# Side-chain swaps in a minibinder against chloramphenicol acetyltransferase

The target was chloramphenicol acetyltransferase from a Saprospiraceae bacterium.

Target sequence: MSYFQVNIDAWVRKNTYNYYKDYDDPYFNFTVNVDVSNLYHKAKSNNLSFFLSCLHTSLVAANRIENFKMRIEEGKLIQYDIINGGSTVLYDDGSFGFAYYSFKEDIFDFVRGGMAEIEERKKTKSFLPNEKGDHSNLIYFSSIPWFSFTSTKHANHHTINKSIPRISFGKYFKHNDVLLMPMSIEANHAIMDGYHFSLFLEEFDKTISSLN

Starting binder: SNQFDIDPSLLDFKNFDMENPERMRALTRLYLALDDFFMNPPTEETKRELREFLIRFAEKEGIDIDPEKMSLEELIKAFGKEFEKYFGDLFFN

Predicted complex (target, then binder):
Amino acid sequence: MSYFQVNIDAWVRKNTYNYYKDYDDPYFNFTVNVDVSNLYHKAKSNNLSFFLSCLHTSLVAANRIENFKMRIEEGKLIQYDIINGGSTVLYDDGSFGFAYYSFKEDIFDFVRGGMAEIEERKKTKSFLPNEKGDHSNLIYFSSIPWFSFTSTKHANHHTINKSIPRISFGKYFKHNDVLLMPMSIEANHAIMDGYHFSLFLEEFDKTISSLN
Amino acid sequence: SNQFDIDPSLLDFKNFDMENPERMRALTRLYLALDDFFMNPPTEETKRELREFLIRFAEKEGIDIDPEKMSLEELIKAFGKEFEKYFGDLFFN
Repeated sequence: MSYFQVNIDAWVRKNTYNYYKDYDDPYFNFTVNVDVSNLYHKAKSNNLSFFLSCLHTSLVAANRIENFKMRIEEGKLIQYDIINGGSTVLYDDGSFGFAYYSFKEDIFDFVRGGMAEIEERKKTKSFLPNEKGDHSNLIYFSSIPWFSFTSTKHANHHTINKSIPRISFGKYFKHNDVLLMPMSIEANHAIMDGYHFSLFLEEFDKTISSLN
Repeated sequence: SNQFDIDPSLLDFKNFDMENPERMRALTRLYLALDDFFMNPPTEETKRELREFLIRFAEKEGIDIDPEKMSLEELIKAFGKEFEKYFGDLFFN
């Protein structure tokens, strides 16, 4: 788990950071539709989970943008080398757990490796929410697959995990011969803004466009 | 404030109507509350709120539980079996 402390005094966002870092609710939300046509076809033709394929594409984009790898820990701004993913899962025996998806650049390694990691964690029989709660080198992912939202906002505990971004996927729908999917991104405004979301969307689209 | 203040009669899983907007809102609210519960360390108040909901849900659905003897973990597992039975395909892709 490699990271370094960001020198805020030399950072281009110094003033913005200091303005927002102590807000009671510094999170903001952007919700957009993304073209997932090529990703959907690749996932289905290769028998890959579409949800995990969306997580992978999001993590590729996030890992290419410094601000998505930054976290506020103990009053310090740090930047991780690699950001992983996490989501709530329901196991077939009725137990709930928190799945932790180690990032892999290759989509097959990520999706299939992520499922293997889930199966290993199932063997611990831990039911508890996110075993360490203090790991911040991840993005929280959710799926709401039964409707195509135009806006969403998650409830937040203002005292917990103030810098971990949340990404949610909605029900995809067909529009003008492409498959669109709602994507909601919530992040701490002290760390990033709409410019960084535009970079994320560009990287997301590039990743999908480079699929065969 | 109580994320689990959801009318369990709207969640009648056996007869759930995906075309009913009020029921879909209740299911969505429950799903998002559960998702938040497992992503973040819950407070003791949140644990109590979930426990109270699970007891009301089990009574409404006719699930055999013993609230005096069952832990929150056991109540969640009983609920999760019912939830998986009717909605599991939505969450395992």

Every structure and binding outcome here is a computed prediction, not a measurement.

## F38I

Binding was modelled for F38I, which neither helped nor hurt. In binder helix 1, Phe38 had rested against target Thr88, Phe96 and Pro129, with a backbone hydrogen bond to Asn130. Ile38 kept Thr88 and Phe96 but traded the loop contacts for Gly97 and Phe98, apparently an even exchange. The starting design remained the incumbent.

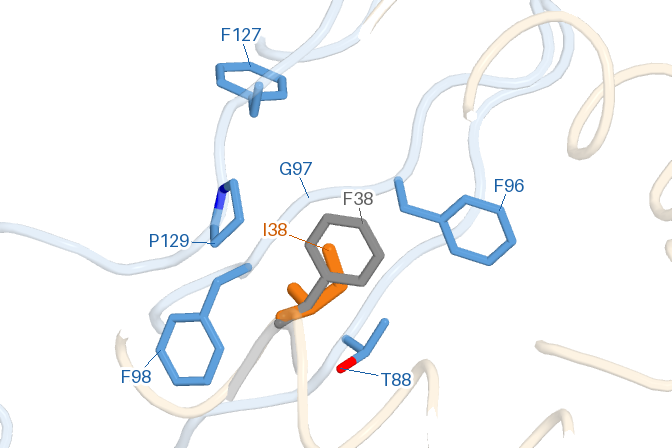
F38I, with the old side chain gray, the new one orange and target residues blue, including Thr88, Phe96, Phe98 and Pro129. Here and below, any dashes link polar atoms that lie close in one sampled model; the discussion ignores those that don't recur across predictions.

## F91Y

Mutant F91Y was flagged flat for predicted affinity. Phe91, in binder helix 3, had leaned on target Trp146, whereas Tyr91 hydrogen-bonded to the backbone of target Thr88. The polar contact may have offset the lost aromatic packing. The swap was not kept.

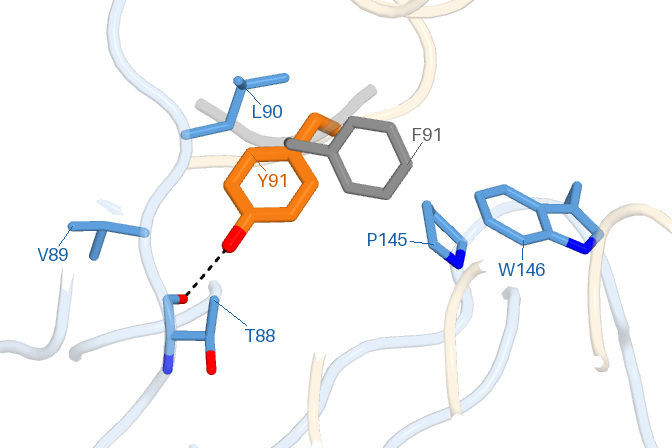
F91Y beside target Thr88, Pro145 and Trp146.

## D35E

D35E in the binder was expected to raise affinity for the target. Asp35, in helix 1, had hydrogen-bonded to target Thr88 and Ser142 and formed a salt bridge with Arg166. Glu35 lost that bridge and the side-chain bond to Thr88, but kept the other hydrogen bonds and packed against both Thr88 and Ser142. Its extra methylene may have improved the fit, although several contacts elsewhere also shifted. This mutant became the incumbent.

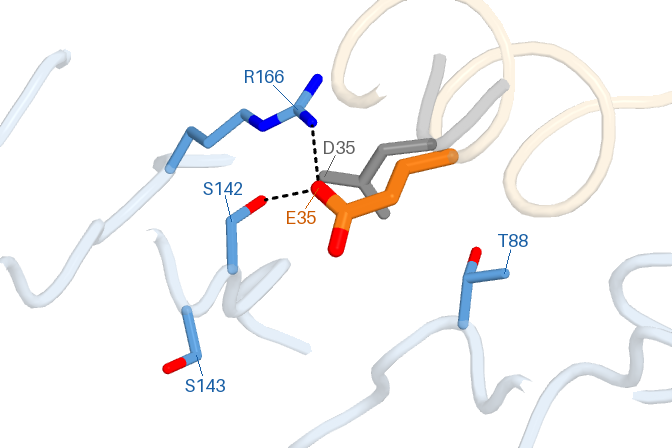
D35E with target Thr88, Ser142, Ser143 and Arg166.

## F83Q

Predicted affinity after F83Q was sharply reduced. Both side chains touched target Leu90 from binder helix 3, but nearby Lys77 and Glu84 lost their packing against target Asp93 and Asp92, respectively. A polar amide was probably a poor substitute for a ring beside leucine, despite contacts gained elsewhere. The incumbent stood.

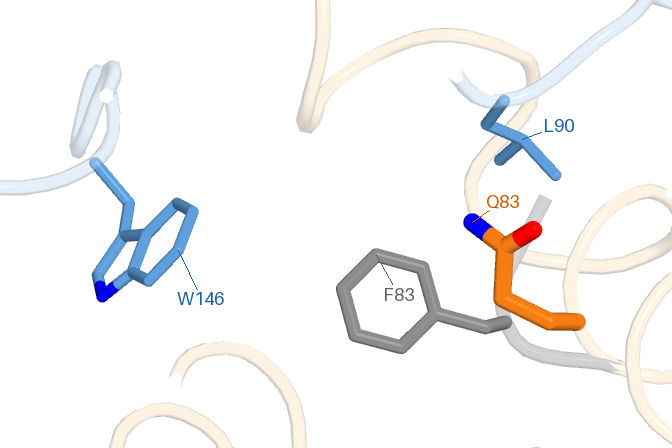
F83Q near target Leu90 and Trp146.

## M39I

Binding was evaluated for M39I, which was predicted to help. Ile39, in binder helix 1, preserved methionine's packing with target Phe98 and Tyr140, though not its backbone hydrogen bond to Tyr140. Binder Met24 and Arg25 gained contact with target Phe147, and binder Asn40 with target His158, while some contacts to target Thr88 disappeared. A compact, less flexible hydrophobe may have suited this aromatic patch. The swap joined D35E in the incumbent.

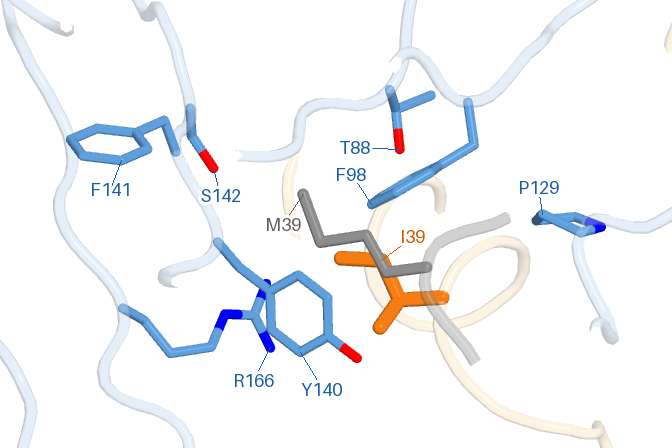
M39I among target residues including Phe98, Tyr140 and Phe141.

## F83V

The predicted affinity flag for mutant F83V was down by a wide margin. In this incumbent, binder Phe83 spanned target Leu90 and Trp146, but Val83 reached only Leu90. Since polar glutamine and nonpolar valine both fared badly, the position probably needed the ring's size and shape. Phe83 stayed.

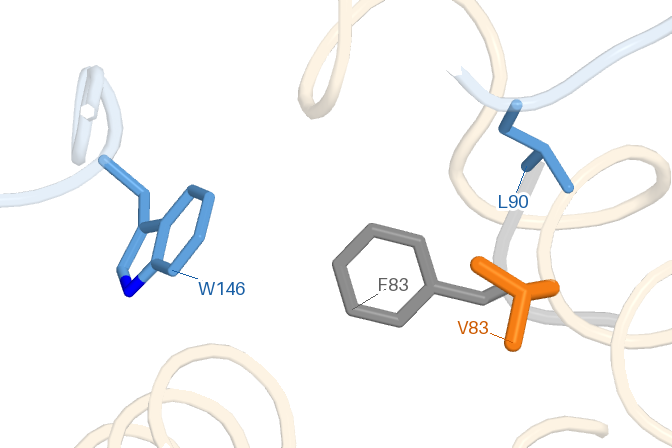
F83V alongside target Leu90 and Trp146.

## F38M

F38M in binder helix 1 was expected to lower affinity. Phe38 had contacted target Phe96 and Pro129. Met38 kept Phe96, exchanged Pro129 for Thr88 and Phe127, and made a backbone hydrogen bond with Asn130. Those additions may not have repaid the cost of ordering a flexible chain, or binder Asn40's lost contact with target His158. The mutant was set aside.

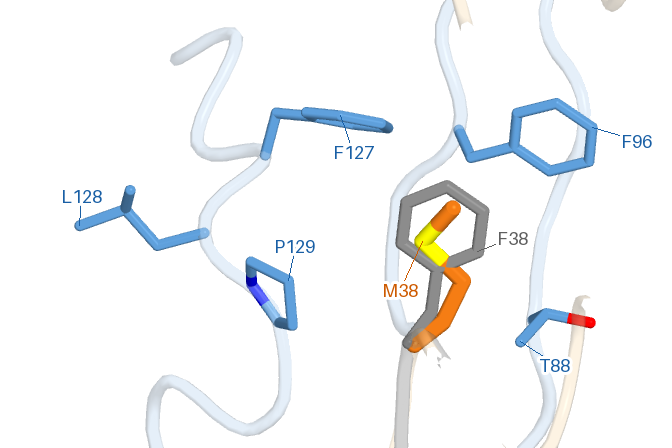
F38M with target Thr88, Phe96, Phe127 and Pro129.

## I39F

After I39F, computed affinity fell steeply. Like isoleucine, binder Phe39 met target Phe98 and Tyr140, and it added packing with Ser87 and Arg166 and a backbone hydrogen bond to Tyr140. However, binder Asn40 lost target His158 and Thr159, and binder Arg25 lost target Phe147. The bulky ring may have made room for itself at the expense of the wider interface. The incumbent kept Ile39.

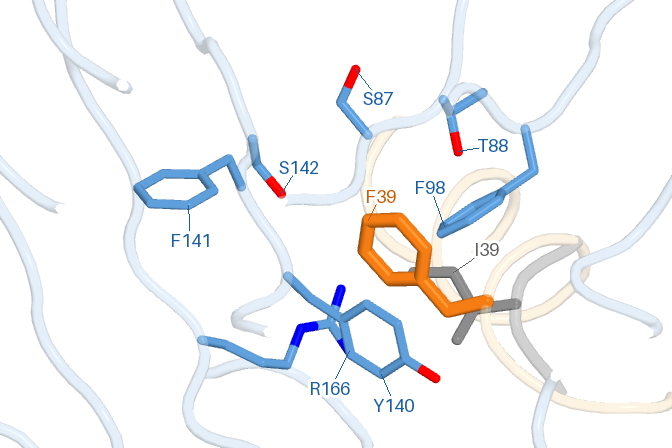
I39F amid target Ser87, Phe98, Tyr140 and Arg166.

## K81R

When binding was modelled for K81R, the swap helped. In binder helix 3, lysine and arginine both lay against target Asp93 and Gly94. Arginine's broader charged group may have suited this acidic stretch, but the local contacts did not explain the gain. Elsewhere, binder Gln3 reached target His157, while contacts with target Pro129 and Lys44 were lost. The mutant became the incumbent.

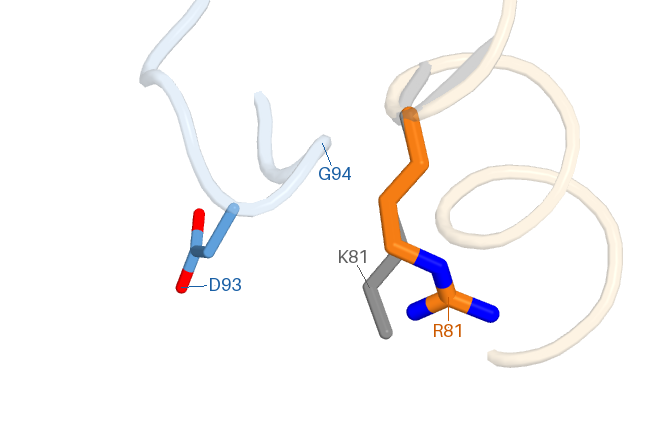
K81R next to target Asp93 and Gly94.

## N40Y

Mutant N40Y registered as flat in predicted affinity. Asn40, in a binder loop, had touched target His158 and Thr159 and hydrogen-bonded to the Ile160 backbone. Tyr40 retained only Thr159, adding packing with Tyr140 and a hydrogen bond to Arg166. The two arrangements seemed about equally useful, and Asn40 was retained.

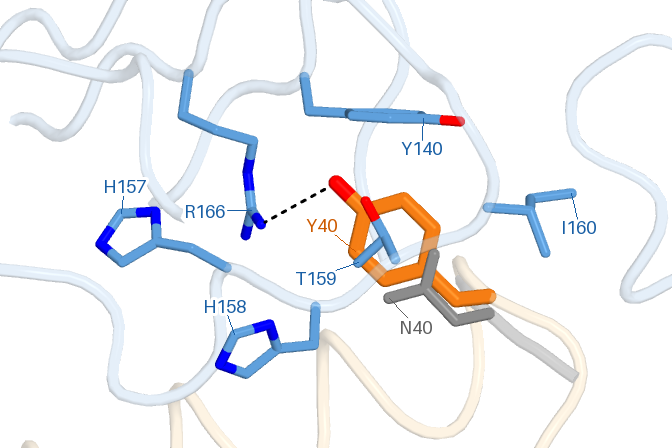
N40Y with target Tyr140, His158, Thr159, Ile160 and Arg166.

## F38Y

F38Y in the binder was expected to weaken affinity. Tyr38 kept phenylalanine's contacts with target Phe96 and Phe127 and added Thr88 and Pro129, but binder Asn40 and Arg81 lost target His158 and Gly94, respectively. A hydroxyl may have been costly to bury in this largely nonpolar patch. As with methionine, touching more residues brought no advantage, and the incumbent held.

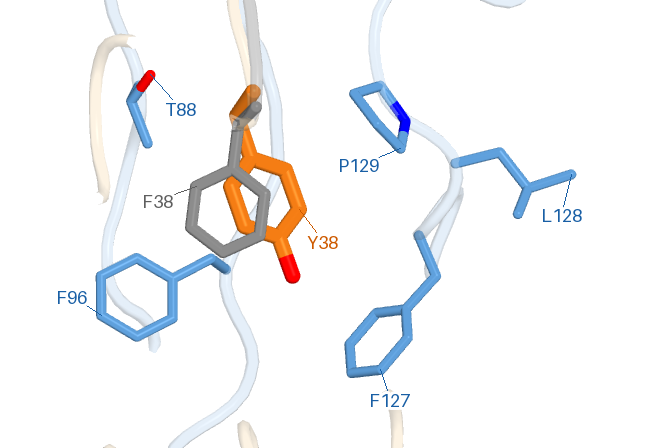
F38Y beside target Thr88, Phe96, Phe127 and Pro129.

## M18F

Predicted affinity after M18F was improved. This binder loop position touched target Trp146 before and after, and the only contact change was binder Gln3 leaving target His157. A flat, rigid ring plausibly matched the tryptophan surface better than methionine had. The swap was carried forward with D35E, M39I and K81R.

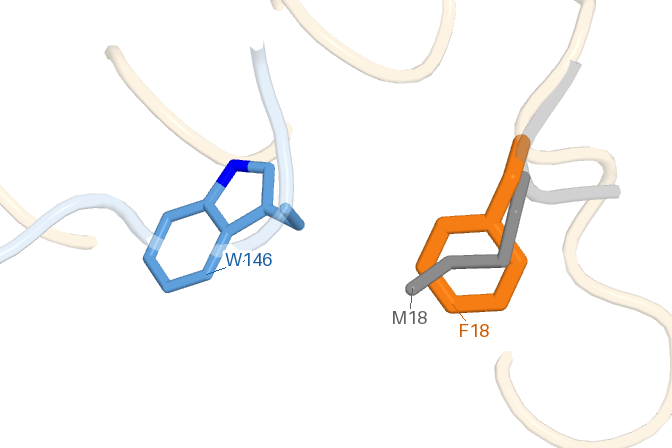
M18F and target Trp146.

## Y31F

Binding was computed for Y31F, and the swap hurt. Both rings packed against target Trp146 from binder helix 1, and the unchanged contacts left the drop unexplained. Tyr31 had hydrogen-bonded to the target Ser143 backbone in some earlier models, hinting at a role for its hydroxyl, but the incumbent lacked that bond. Tyr31 stayed.

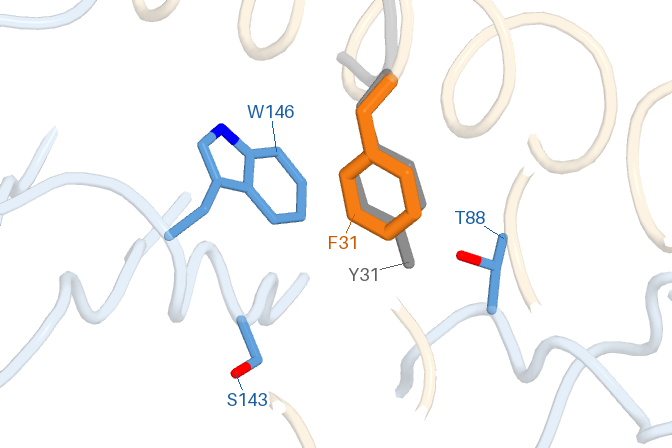
Y31F near target Thr88, Ser143 and Trp146.

## M24K

Mutant M24K was flagged down for predicted affinity. Met24, in binder helix 1, had rested on target Phe147, while Lys24 touched both Phe147 and Trp146. Bringing a charge against this hydrophobic pair may have cost more in lost hydration than the added contact returned. The swap was dropped.

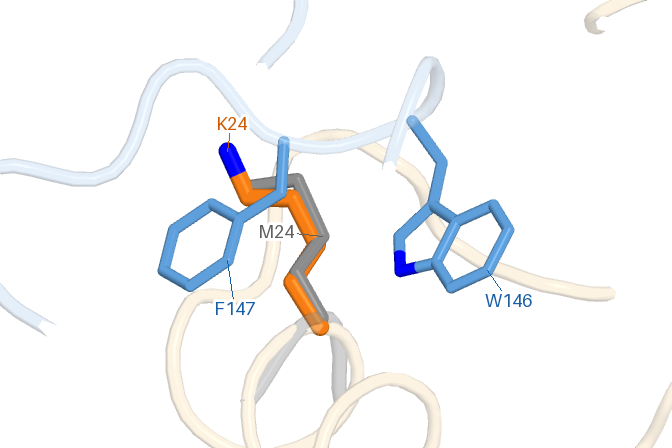
M24K alongside target Trp146 and Phe147.

## R81K

R81K, which restored the binder's original lysine, was expected to lower affinity. The incumbent's Arg81 touched target Gly94, whereas Lys81 touched Asp93 instead. The result agreed with the earlier forward swap and suggested that arginine offered something beyond positive charge, perhaps reach or shape. Arg81 was kept.

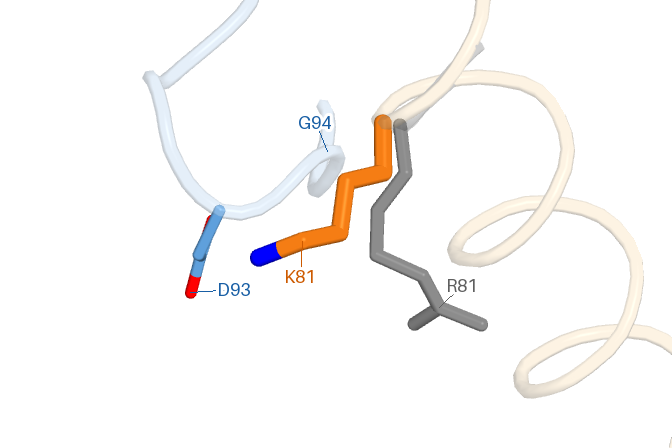
R81K with target Asp93 and Gly94.

## Y31N

Modelled affinity after Y31N was greatly reduced. Binder Asn31 still touched target Trp146, while binder Arg25 lost target Phe147 and binder Phe92 gained target Phe51. A small amide probably covered the tryptophan poorly. Taken with the milder loss for phenylalanine, this suggested that both tyrosine's ring and its hydroxyl mattered. The incumbent was unchanged.

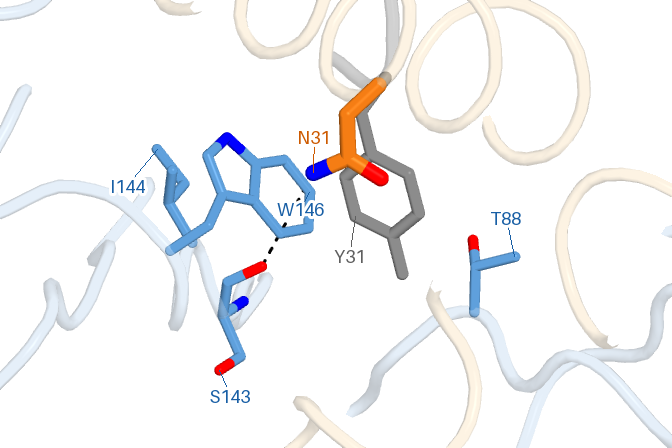
Y31N among target Thr88, Ser143, Ile144 and Trp146.

## L27F

Binding was evaluated for L27F, which was predicted to hurt badly. Leucine and phenylalanine both contacted target Trp146 from binder helix 1. Although some contacts formed elsewhere, binder Arg25, Thr28 and Asn40 lost their packing with target Phe147, Ile144 and Thr159, respectively. The larger ring may have changed how the helix sat. The swap was not kept.

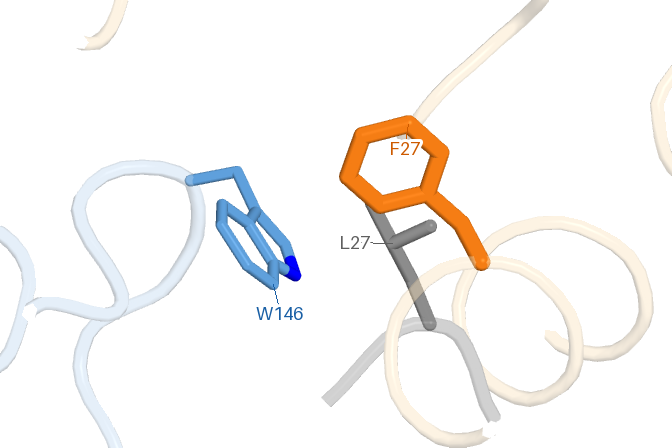
L27F next to target Trp146.

## The final design: M18F, D35E, M39I and K81R

The best design overall was the incumbent established by M18F. Its predicted binding was far better than the starting binder's, and its interface was modelled with confidence.

Final binder: SNQFDIDPSLLDFKNFDFENPERMRALTRLYLALEDFFINPPTEETKRELREFLIRFAEKEGIDIDPEKMSLEELIKAFGREFEKYFGDLFFN

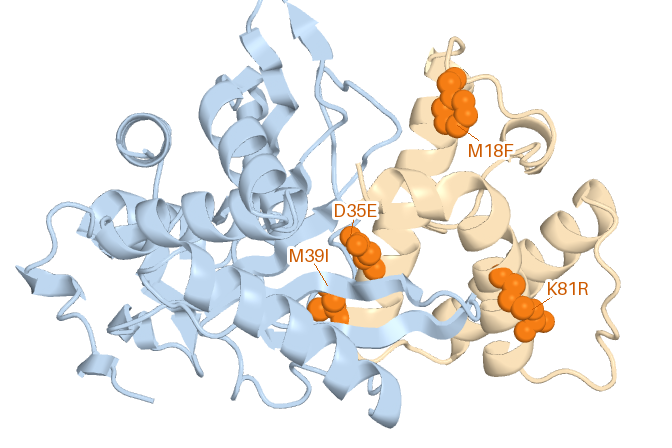
The whole final complex, with the target pale blue, the binder pale orange and the side chains changed by M18F, D35E, M39I and K81R as orange spheres.

## What the predictions favored

The predictions favored a hydrophobic enclosure around target Trp146, formed by binder Phe18, Leu27, Tyr31, Phe83, Leu90 and Phe91, with a hydrogen bond from binder Thr28. Among the side chains tried, phenylalanine did best at binder positions 18 and 83, tyrosine at 31 and leucine at 27. Beside target Phe147, binder position 24 preferred methionine to lysine.

A second aromatic patch, target Phe96, Phe98, Phe127 and Tyr140, favored compact isoleucine at binder position 39 and phenylalanine at 38, where isoleucine was also tolerated in the starting design. Polar sites favored glutamate at binder position 35, against target Thr88 and Ser142, and arginine at binder position 81, near target Asp93 and Gly94.

The changes most to avoid in the binder were replacing the rings at 31 and 83 with smaller side chains and introducing phenylalanine at 27 or 39. Methionine or tyrosine at 38, lysine at 24 and loss of the Tyr31 hydroxyl were also disfavored. Added contacts alone were a poor guide to predicted affinity, which seemed to depend more on matching each side chain's size and polarity to its site.